# A helical minibinder against Tetratricopeptide TPR_2

The starting design is a 64-residue minibinder that lays two helices against Tetratricopeptide TPR_2 from Microcystis aeruginosa. The target sequence used here may be a single domain of that protein.

Target sequence: MRRQLQDKYSEELAKDIRQFEEKVYKNAETIGQKYPEIAELFESKPTDIAQLQKNIAPDTLVIQPVLLGNKATLFLITRDKLTVIQSDAKADDFNQLVSQYRTQLADYKNADYLVTGSKLYEILIRPIESQIATSSPKNIAIIATGQLRYIPFETLYDKKNDQVLLEKYPIYYLTRISTSKLNGFYFGSPI

Starting design: MSRSEKIERRAEHKLEYLERELEEAEAEDPDDEEDEEEQELMIQFLQLSIRFTEHLLERTRKSQ

Modelled complex:
């Protein structure tokens, strides 16, 4: 009984995983066509995104947060997957939070940055925490544009667990997904 | 290795990374005024990240 139920459950789960993977890869082509910005990050046309993902080290998760309309859109990119998660964020409120955060963080003796940092964590990190945990990366690389370029993501505060992001993962920054900076030297190769 | 020791080692590696990135950013020769402004913002960002990472490192060492 348990073995038959386990076999049926495993087969249905495997089918669901395959269908999800197909949707992710199909969405990557659609996303690259809808959002030419991601193609510019790969320095190629949208149809080549999967090939350029091969430049990402196996243990690295690349996160590109982008403000699109009234949402923060988070592209999660690994060697094998592209996932898109959206978080509600009004552009004006978000830009004000970012500006305020940079000022507060410069005066880190004052704890005000923890409040603002937790709000940014809820917008930028909390929505993708399960995907980060499932990926289990050794390194996180941030590719940020616009207002997000100047947020030190490693300082964002997880109020629930009383941790800043650097306490959870090594954080690095990239201008784009390209050849030499995605090598393992920057993303967890010990010297 | 304890959680505190893992955080300490990670912060030390982060500082090495940030300091190298800062040296590279400072060494760039901007082509125009827009590139110069971008360079300044990048330098300020790296300096802020360094200061915070040093602060985290100090707090982690004191809690041991």
């Amino acid at each position: 009984m348990r073995r038959q139920l386990q076999d049926k459950y495993s087969e249905e789960l495997a089918k669901d995983i395959r269908q999800f993977e197909e949707k992710v890869y199909k969405n990557a082509e659609t996303i690259g066509q809808k959002y030419p910005e991601i193609a510019e990050l790969f320095e190629s046309k949208p149809t080549d995104i999967a090939q350029l993902q091969k430049n990402i080290a196996p243990d690295t998760l690349v996160i590109q947060p982008v403000l699109l309309g009234n949402k923060a859109t988070l592209f999660l990119i690994t060697r094998d997957k592209l996932t898109v998660i959206q978080s509600d964020a009004k552009a004006d409120d978000f830009n004000q939070l970012v500006s305020q955060y940079r000022t507060q963080l410069a005066d880190y003796k004052n704890a005000d940055y923890l409040v603002t940092g937790s709000k940014l964590y809820e917008i930028l990190i909390r929505p993708i925490e399960s995907q980060i945990a499932t990926s289990s990366p050794k390194n996180i690389a941030i590719i940020a544009t616009g207002q997000l370029r100047y947020i030190p993501f490693e300082t964002l505060y997880d109020k629930k667990n009383d941790q800043v992001l650097l306490e959870k993962y090594p954080i690095y920054y990239l201008t784009r997904i390209s050849t030499s900076k995605l090598n393992g030297f920057y993303f967890g190769s010990p010297i | 290795m304890s959680r505190s020791e893992k955080i300490e080692r990670r912060a030390e590696h982060k500082l090495e990374y940030l300091e190298r990135e800062l040296e590279e950013a400072e060494a760039e020769d901007p082509d125009d005024e827009e590139d110069e402004e971008e360079q300044e913002l990048m330098i300020q960002f790296l300096q802020l990240s360094i200061r915070f990472t040093e602060h985290l490192l100090e707090r982690t060492r004191k809690s041991q």

The structures are all models, so every effect on binding is a prediction rather than a measurement.

The binder's first helix makes many polar contacts: Arg10, Lys14 and Tyr17 hydrogen-bond to the target backbone, while Glu21 and Glu24 pair with target Lys181. The second helix presents a more hydrophobic face, including Leu41, Phe45, Leu48, Phe52 and Leu56. Each candidate carries one replacement in the binder and is compared with the template, meaning the best design so far.

## The second helix near target Pro152

Phe45Tyr is predicted to be severely damaging. The phenylalanine rests against target Tyr150, Ile151, Pro152 and Tyr173, whereas tyrosine keeps only Ile151 and Pro152. Binder Ser49 also loses its hydrogen bond to target Glu154, and binder Arg51 its packing against target Tyr108. The hydroxyl may make the rigid ring too long for this site.

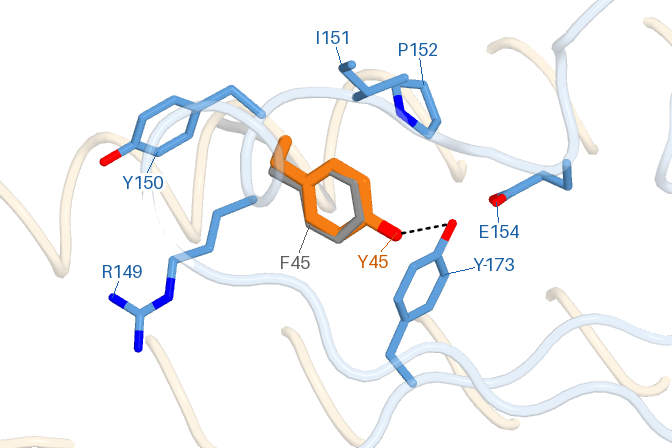
Phe45Tyr, with the old side chain gray, the new one orange, and target residues including Tyr150, Ile151, Pro152 and Tyr173 blue. In every panel, a dashed line is a polar contact in that particular model; only those that persist from model to model count as bonds in the text.

## The edges near target Glu167 and Arg149

Arg3His is predicted to be tolerated. Both side chains, near the start of the first helix, only graze target Gln163 and Glu167, so there seems little to gain or lose. The template keeps arginine.

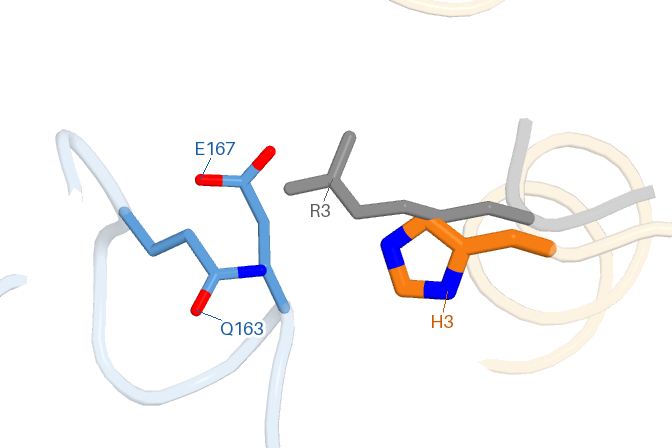
Arg3His beside target Gln163 and Glu167.

With Glu38Asp, in the second helix, computed binding stays about level. The shorter acid retains the negative charge and the faint contact with target Arg149 and Tyr150. Binder Arg51 loses its hydrogen bond to the backbone of target Ala106 and its packing on target Tyr108, at no evident cost. The replacement is not kept.

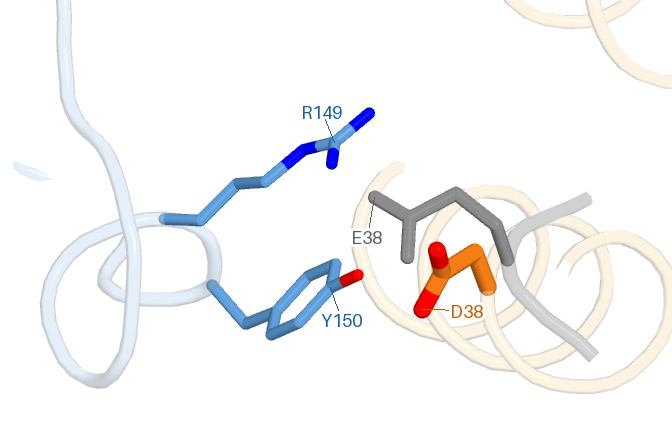
Glu38Asp beside target Arg149 and Tyr150.

Ile7His scores far below the template. Isoleucine, in the first helix, lies against target Glu167, but the histidine candidate cannot be placed reliably on the target. A glutamate has a hydrocarbon stem beneath its charge, and a compact aliphatic group may suit that stem better than a polar ring does.

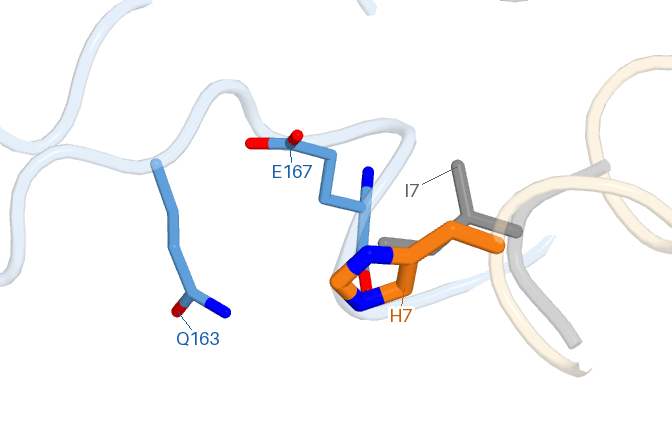
Ile7His with target Gln163 and Glu167.

Computed binding goes down sharply with Glu38Leu. The glutamate only brushes target Arg149 and Tyr150, yet leucine leaves the binding arrangement uncertain. Such light contacts do not explain so large a loss. Since aspartate is tolerated, a negative charge near target Arg149, or simply a polar surface here, may matter.

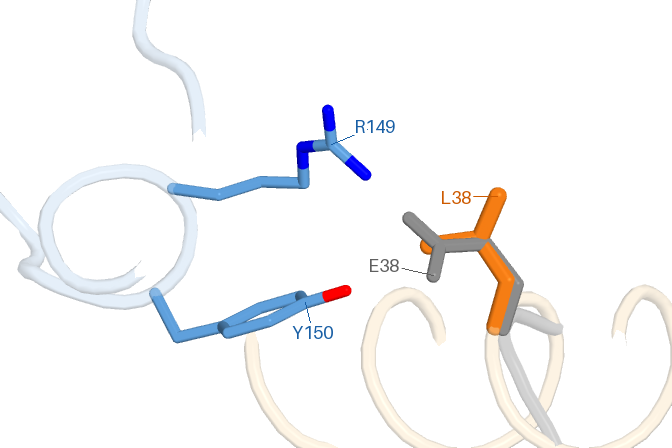
Glu38Leu, laid onto the earlier design's pose, near target Arg149 and Tyr150.

The charge reversal Arg3Glu scores about level with the template and is not adopted. Arginine's glancing contact with target Gln163 and Glu167 gives way to no persistent contact at all. Binder Arg51 again lets go of target Ala106 and Tyr108, which suggests that those interactions contribute little.

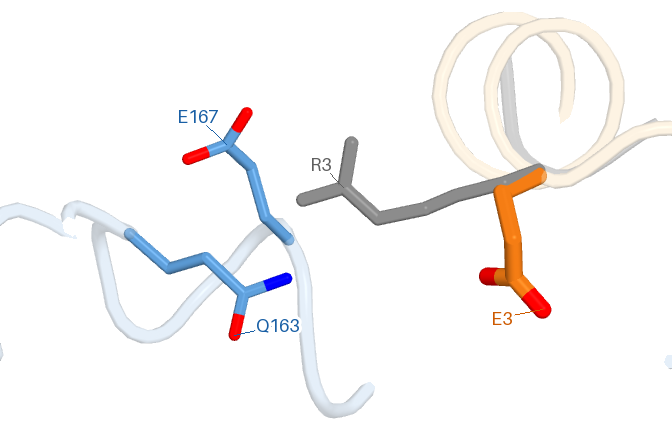
Arg3Glu with target Gln163 and Glu167.

Ile7Lys is predicted to be highly damaging. Lysine could in principle pair with target Glu167, but once the isoleucine's packing there is removed, no dependable model of the complex emerges. As with histidine, the likely lesson is that this position favors compact, nonpolar contact.

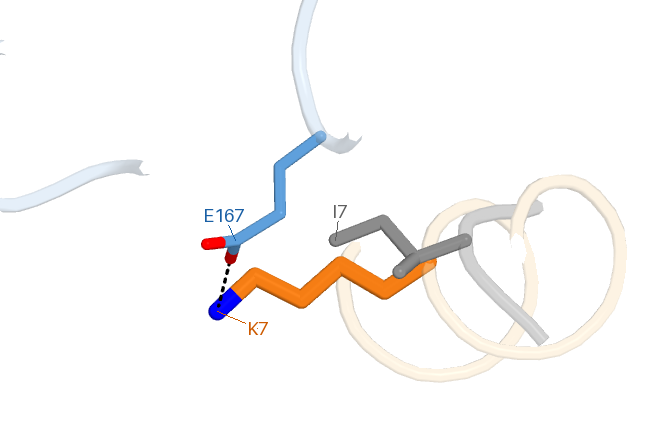
Ile7Lys next to target Glu167.

## The center, around target Glu154

Ser49Asp scores below the template. Serine, on the second helix, hydrogen-bonds to target Glu154. Aspartate instead presses against target Pro152 and Glu154, bringing two negative charges together, and binder Arg51 loses its bond to the backbone of target Ala106. Trading a hydrogen bond for repulsion probably accounts for the decline.

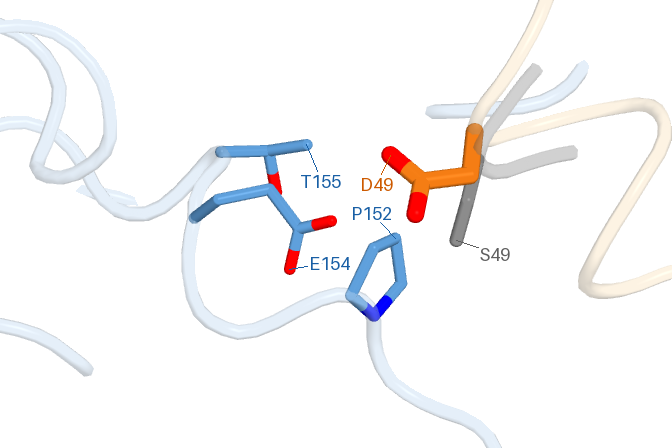
Ser49Asp among target Pro152, Glu154 and Thr155.

Lys14His is predicted to be strongly advantageous, and this candidate becomes the template. Lysine, on the first helix, forms a salt bridge with target Glu154, packs against Glu154 and Leu166, and hydrogen-bonds to the backbone of Ile171. Histidine preserves the packing and the backbone bond, exchanges the salt bridge for a hydrogen bond, and adds packing against Ile171. Its ring plausibly fills the site more snugly while satisfying the same polar partners with less flexibility to give up.

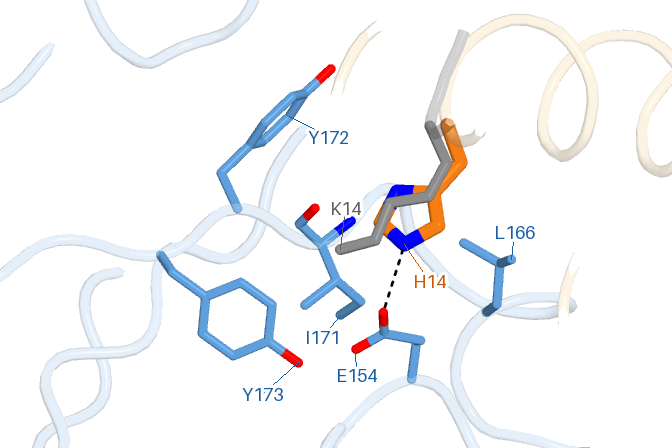
Lys14His with target Glu154, Leu166, Ile171, Tyr172 and Tyr173.

## The first helix along target Leu166 and Glu167

On the His14 template, Arg3Glu leaves computed binding essentially unchanged. Arginine skims target Gln163 and Glu167, and glutamate skims only the latter. Charge appears to matter little this far out, and Arg3 stays.

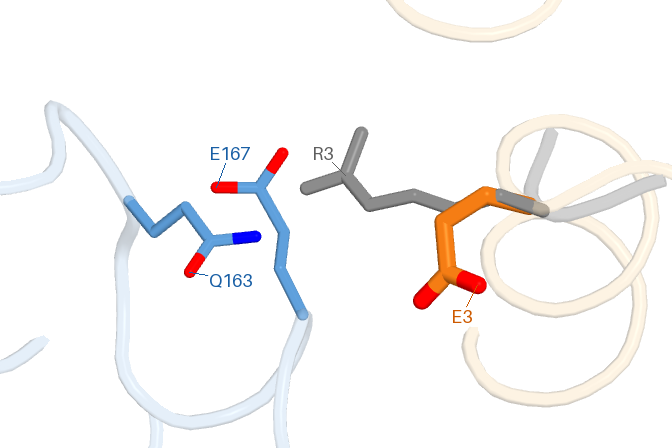
Arg3Glu near target Gln163 and Glu167.

With His14Asp, computed binding goes down steeply. The hydrogen bonds to target Glu154 and the Ile171 backbone disappear along with the close packing, leaving only marginal contact with target Leu166 and Phe187. Aspartate is short, cannot donate a side-chain hydrogen bond when ionized, and is probably repelled by Glu154. The template retains histidine.

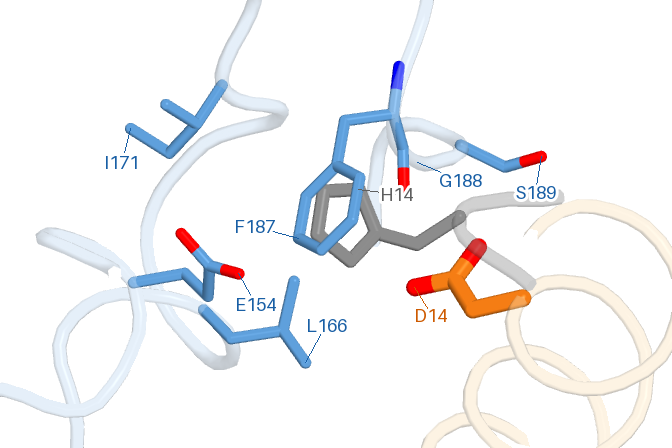
His14Asp with target residues including Glu154, Leu166, Ile171 and Phe187.

## Hydrophobic contacts on both helices

The Phe52Leu candidate scores far below the template. The phenylalanine ring reaches target Leu105, Tyr113, Thr155 and Val164. Leucine keeps Leu105 and Thr155 and picks up Tyr108, but misses Tyr113 and Val164. Elsewhere, binder Arg10 loses its backbone hydrogen bond to target Leu166, binder Leu56 its packing on the same residue, and binder Leu48 its packing on target Ala106. Hydrophobicity alone seems insufficient, and the broad ring may help seat both helices.

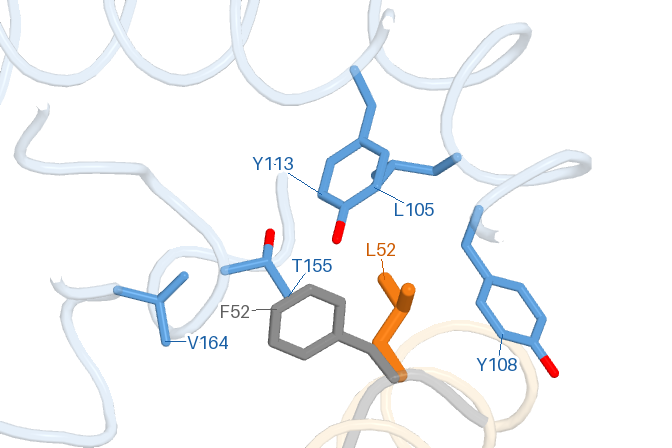
Phe52Leu among target Leu105, Tyr108, Tyr113, Thr155 and Val164.

Ile7Val is predicted to be tolerated. Valine is a carbon smaller but still branched and nonpolar, and it rests on target Glu167 as isoleucine does. Set beside histidine and lysine, this points to a preference for aliphatic character with some freedom in size. Isoleucine remains in the template.

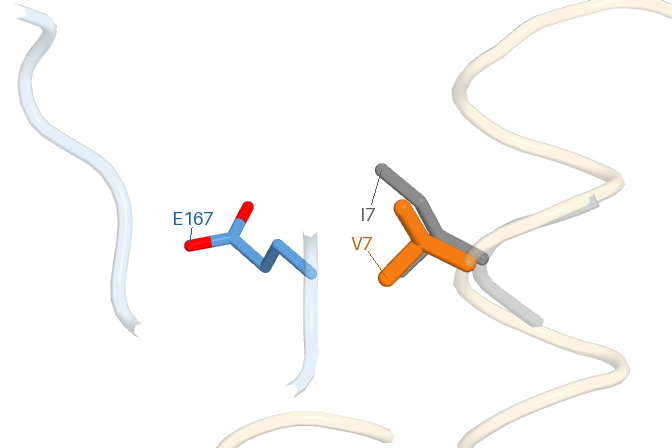
Ile7Val against target Glu167.

Leu41Met makes no appreciable difference to computed binding and is not carried forward. Either side chain extends from the second helix to lie on target Tyr150, whose ring apparently accepts a branched or an unbranched hydrophobic partner.

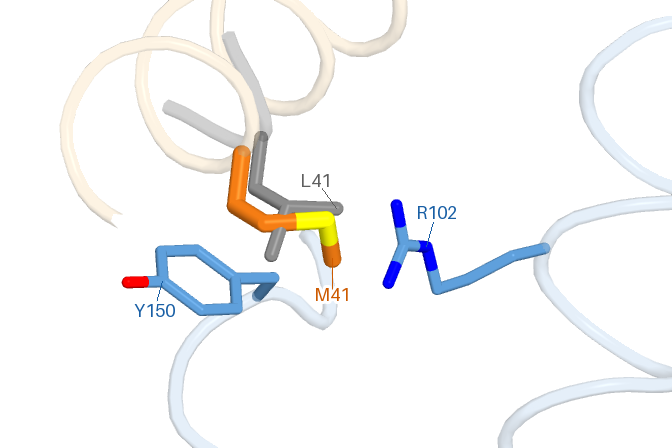
Leu41Met near target Arg102 and Tyr150.

Computed binding goes up with Phe45Lys, which joins His14 in the template. Lysine maintains the ring's contacts with target Tyr150, Ile151, Pro152 and Tyr173 and adds a hydrogen bond to the backbone of target Arg149. Its hydrocarbon chain seems to stand in for the ring while its amino group reaches a carbonyl. Tyrosine also has a polar tip, so the difference may be that lysine can bend to place its own.

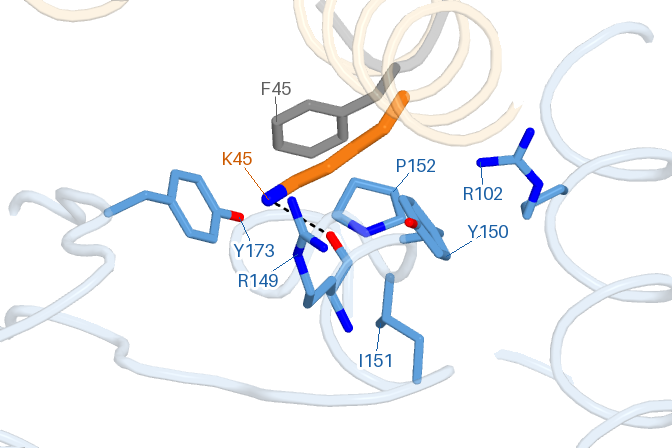
Phe45Lys with target residues including Arg149, Tyr150, Ile151, Pro152 and Tyr173.

## The flanks at target Tyr108 and Tyr172

His55Asn scores about the same as the template, which keeps histidine. Late in the second helix, the smaller amide still meets target Tyr108, so a ring does not appear necessary there. Binder Leu56 loses contact with target Leu166 without a noticeable penalty.

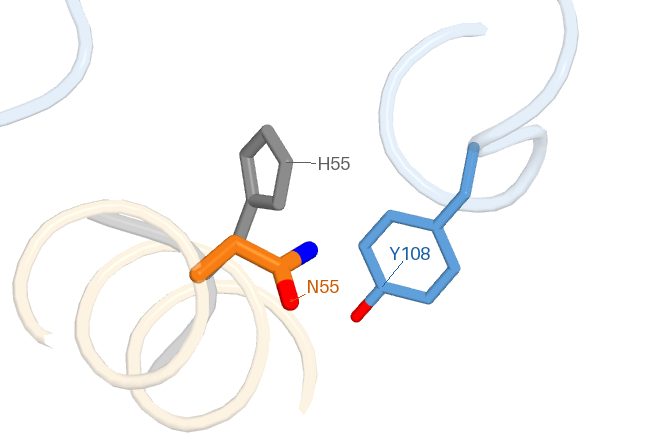
His55Asn beside target Tyr108.

Tyr17His, in the first helix, is predicted to be tolerated and is not adopted. Both residues contact target Tyr172 and hydrogen-bond to the backbone of target Tyr173. Histidine trades packing on target Phe185 for packing on Tyr173, which binder Leu18 now touches too, while binder His14 loses its hydrogen bond to target Glu154. The gains may offset the losses, or that bond may be only a small part of what His14 contributes.

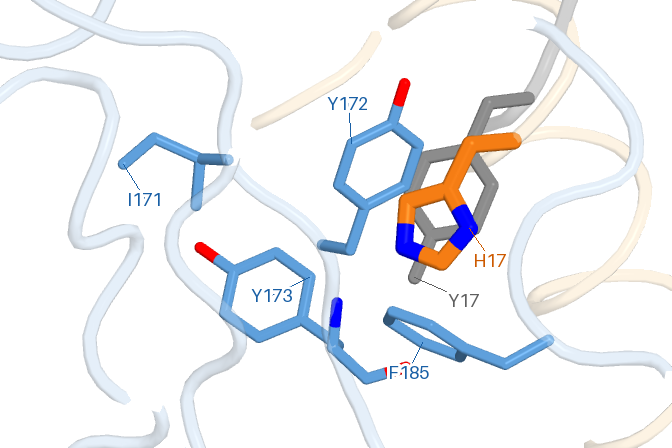
Tyr17His with target Ile171, Tyr172, Tyr173 and Phe185.

Computed binding holds steady with Arg51Asn. In this template the second-helix arginine has only fleeting contact with target Ala106 and Tyr108, and asparagine just reaches Tyr108. The position looks peripheral, and the template is unchanged.

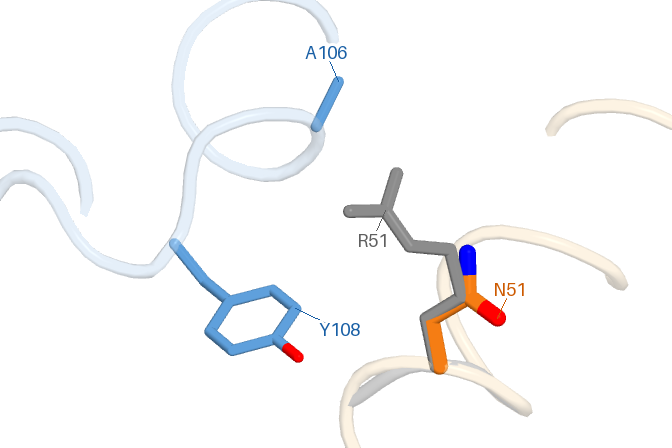
Arg51Asn near target Ala106 and Tyr108.

## The interface as a whole

The best design overall carries Lys14His and Phe45Lys. It scores far above the starting design, and its interface is modeled with confidence.

Final design: MSRSEKIERRAEHHLEYLERELEEAEAEDPDDEEDEEEQELMIQKLQLSIRFTEHLLERTRKSQ

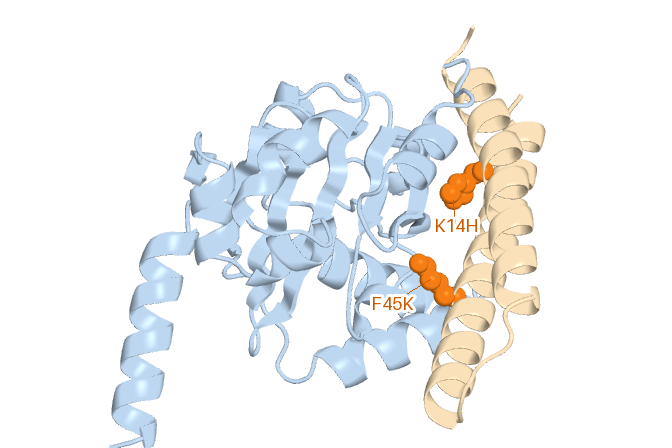
The final complex, with the target pale blue, the binder pale orange, and the side chains that differ from the start, His14 and Lys45, as orange spheres.

Some unchanged residues also engage differently in the final model. Binder Glu38 forms a salt bridge with target Arg149, consistent with the apparent preference for an acid there. Binder His13 and Gln44 hydrogen-bond to target Tyr172 and Arg102, respectively, while the starting salt bridges to target Lys181 are absent. No candidate isolates these shifts.

Against this target, the predictions favor an interface built around binder positions 14, 45 and 52. Histidine at 14 combines close packing with hydrogen bonding beside target Glu154 and Ile171. Lysine at 45 offers a long, flexible stem and a tip that reaches the target backbone, and phenylalanine at 52 supplies a broad aromatic surface. In support, the models prefer a branched aliphatic residue at 7, an acid at 38 and a small hydrogen-bond donor, serine, at 49. Positions 3 and 51 are permissive, while 17, 41 and 55 accept the tested replacements that preserve their main contacts.

The predictions weigh against acids at binder positions 14 and 49, which face target Glu154, and against histidine or lysine at 7, tyrosine at 45, and leucine at 38 or 52.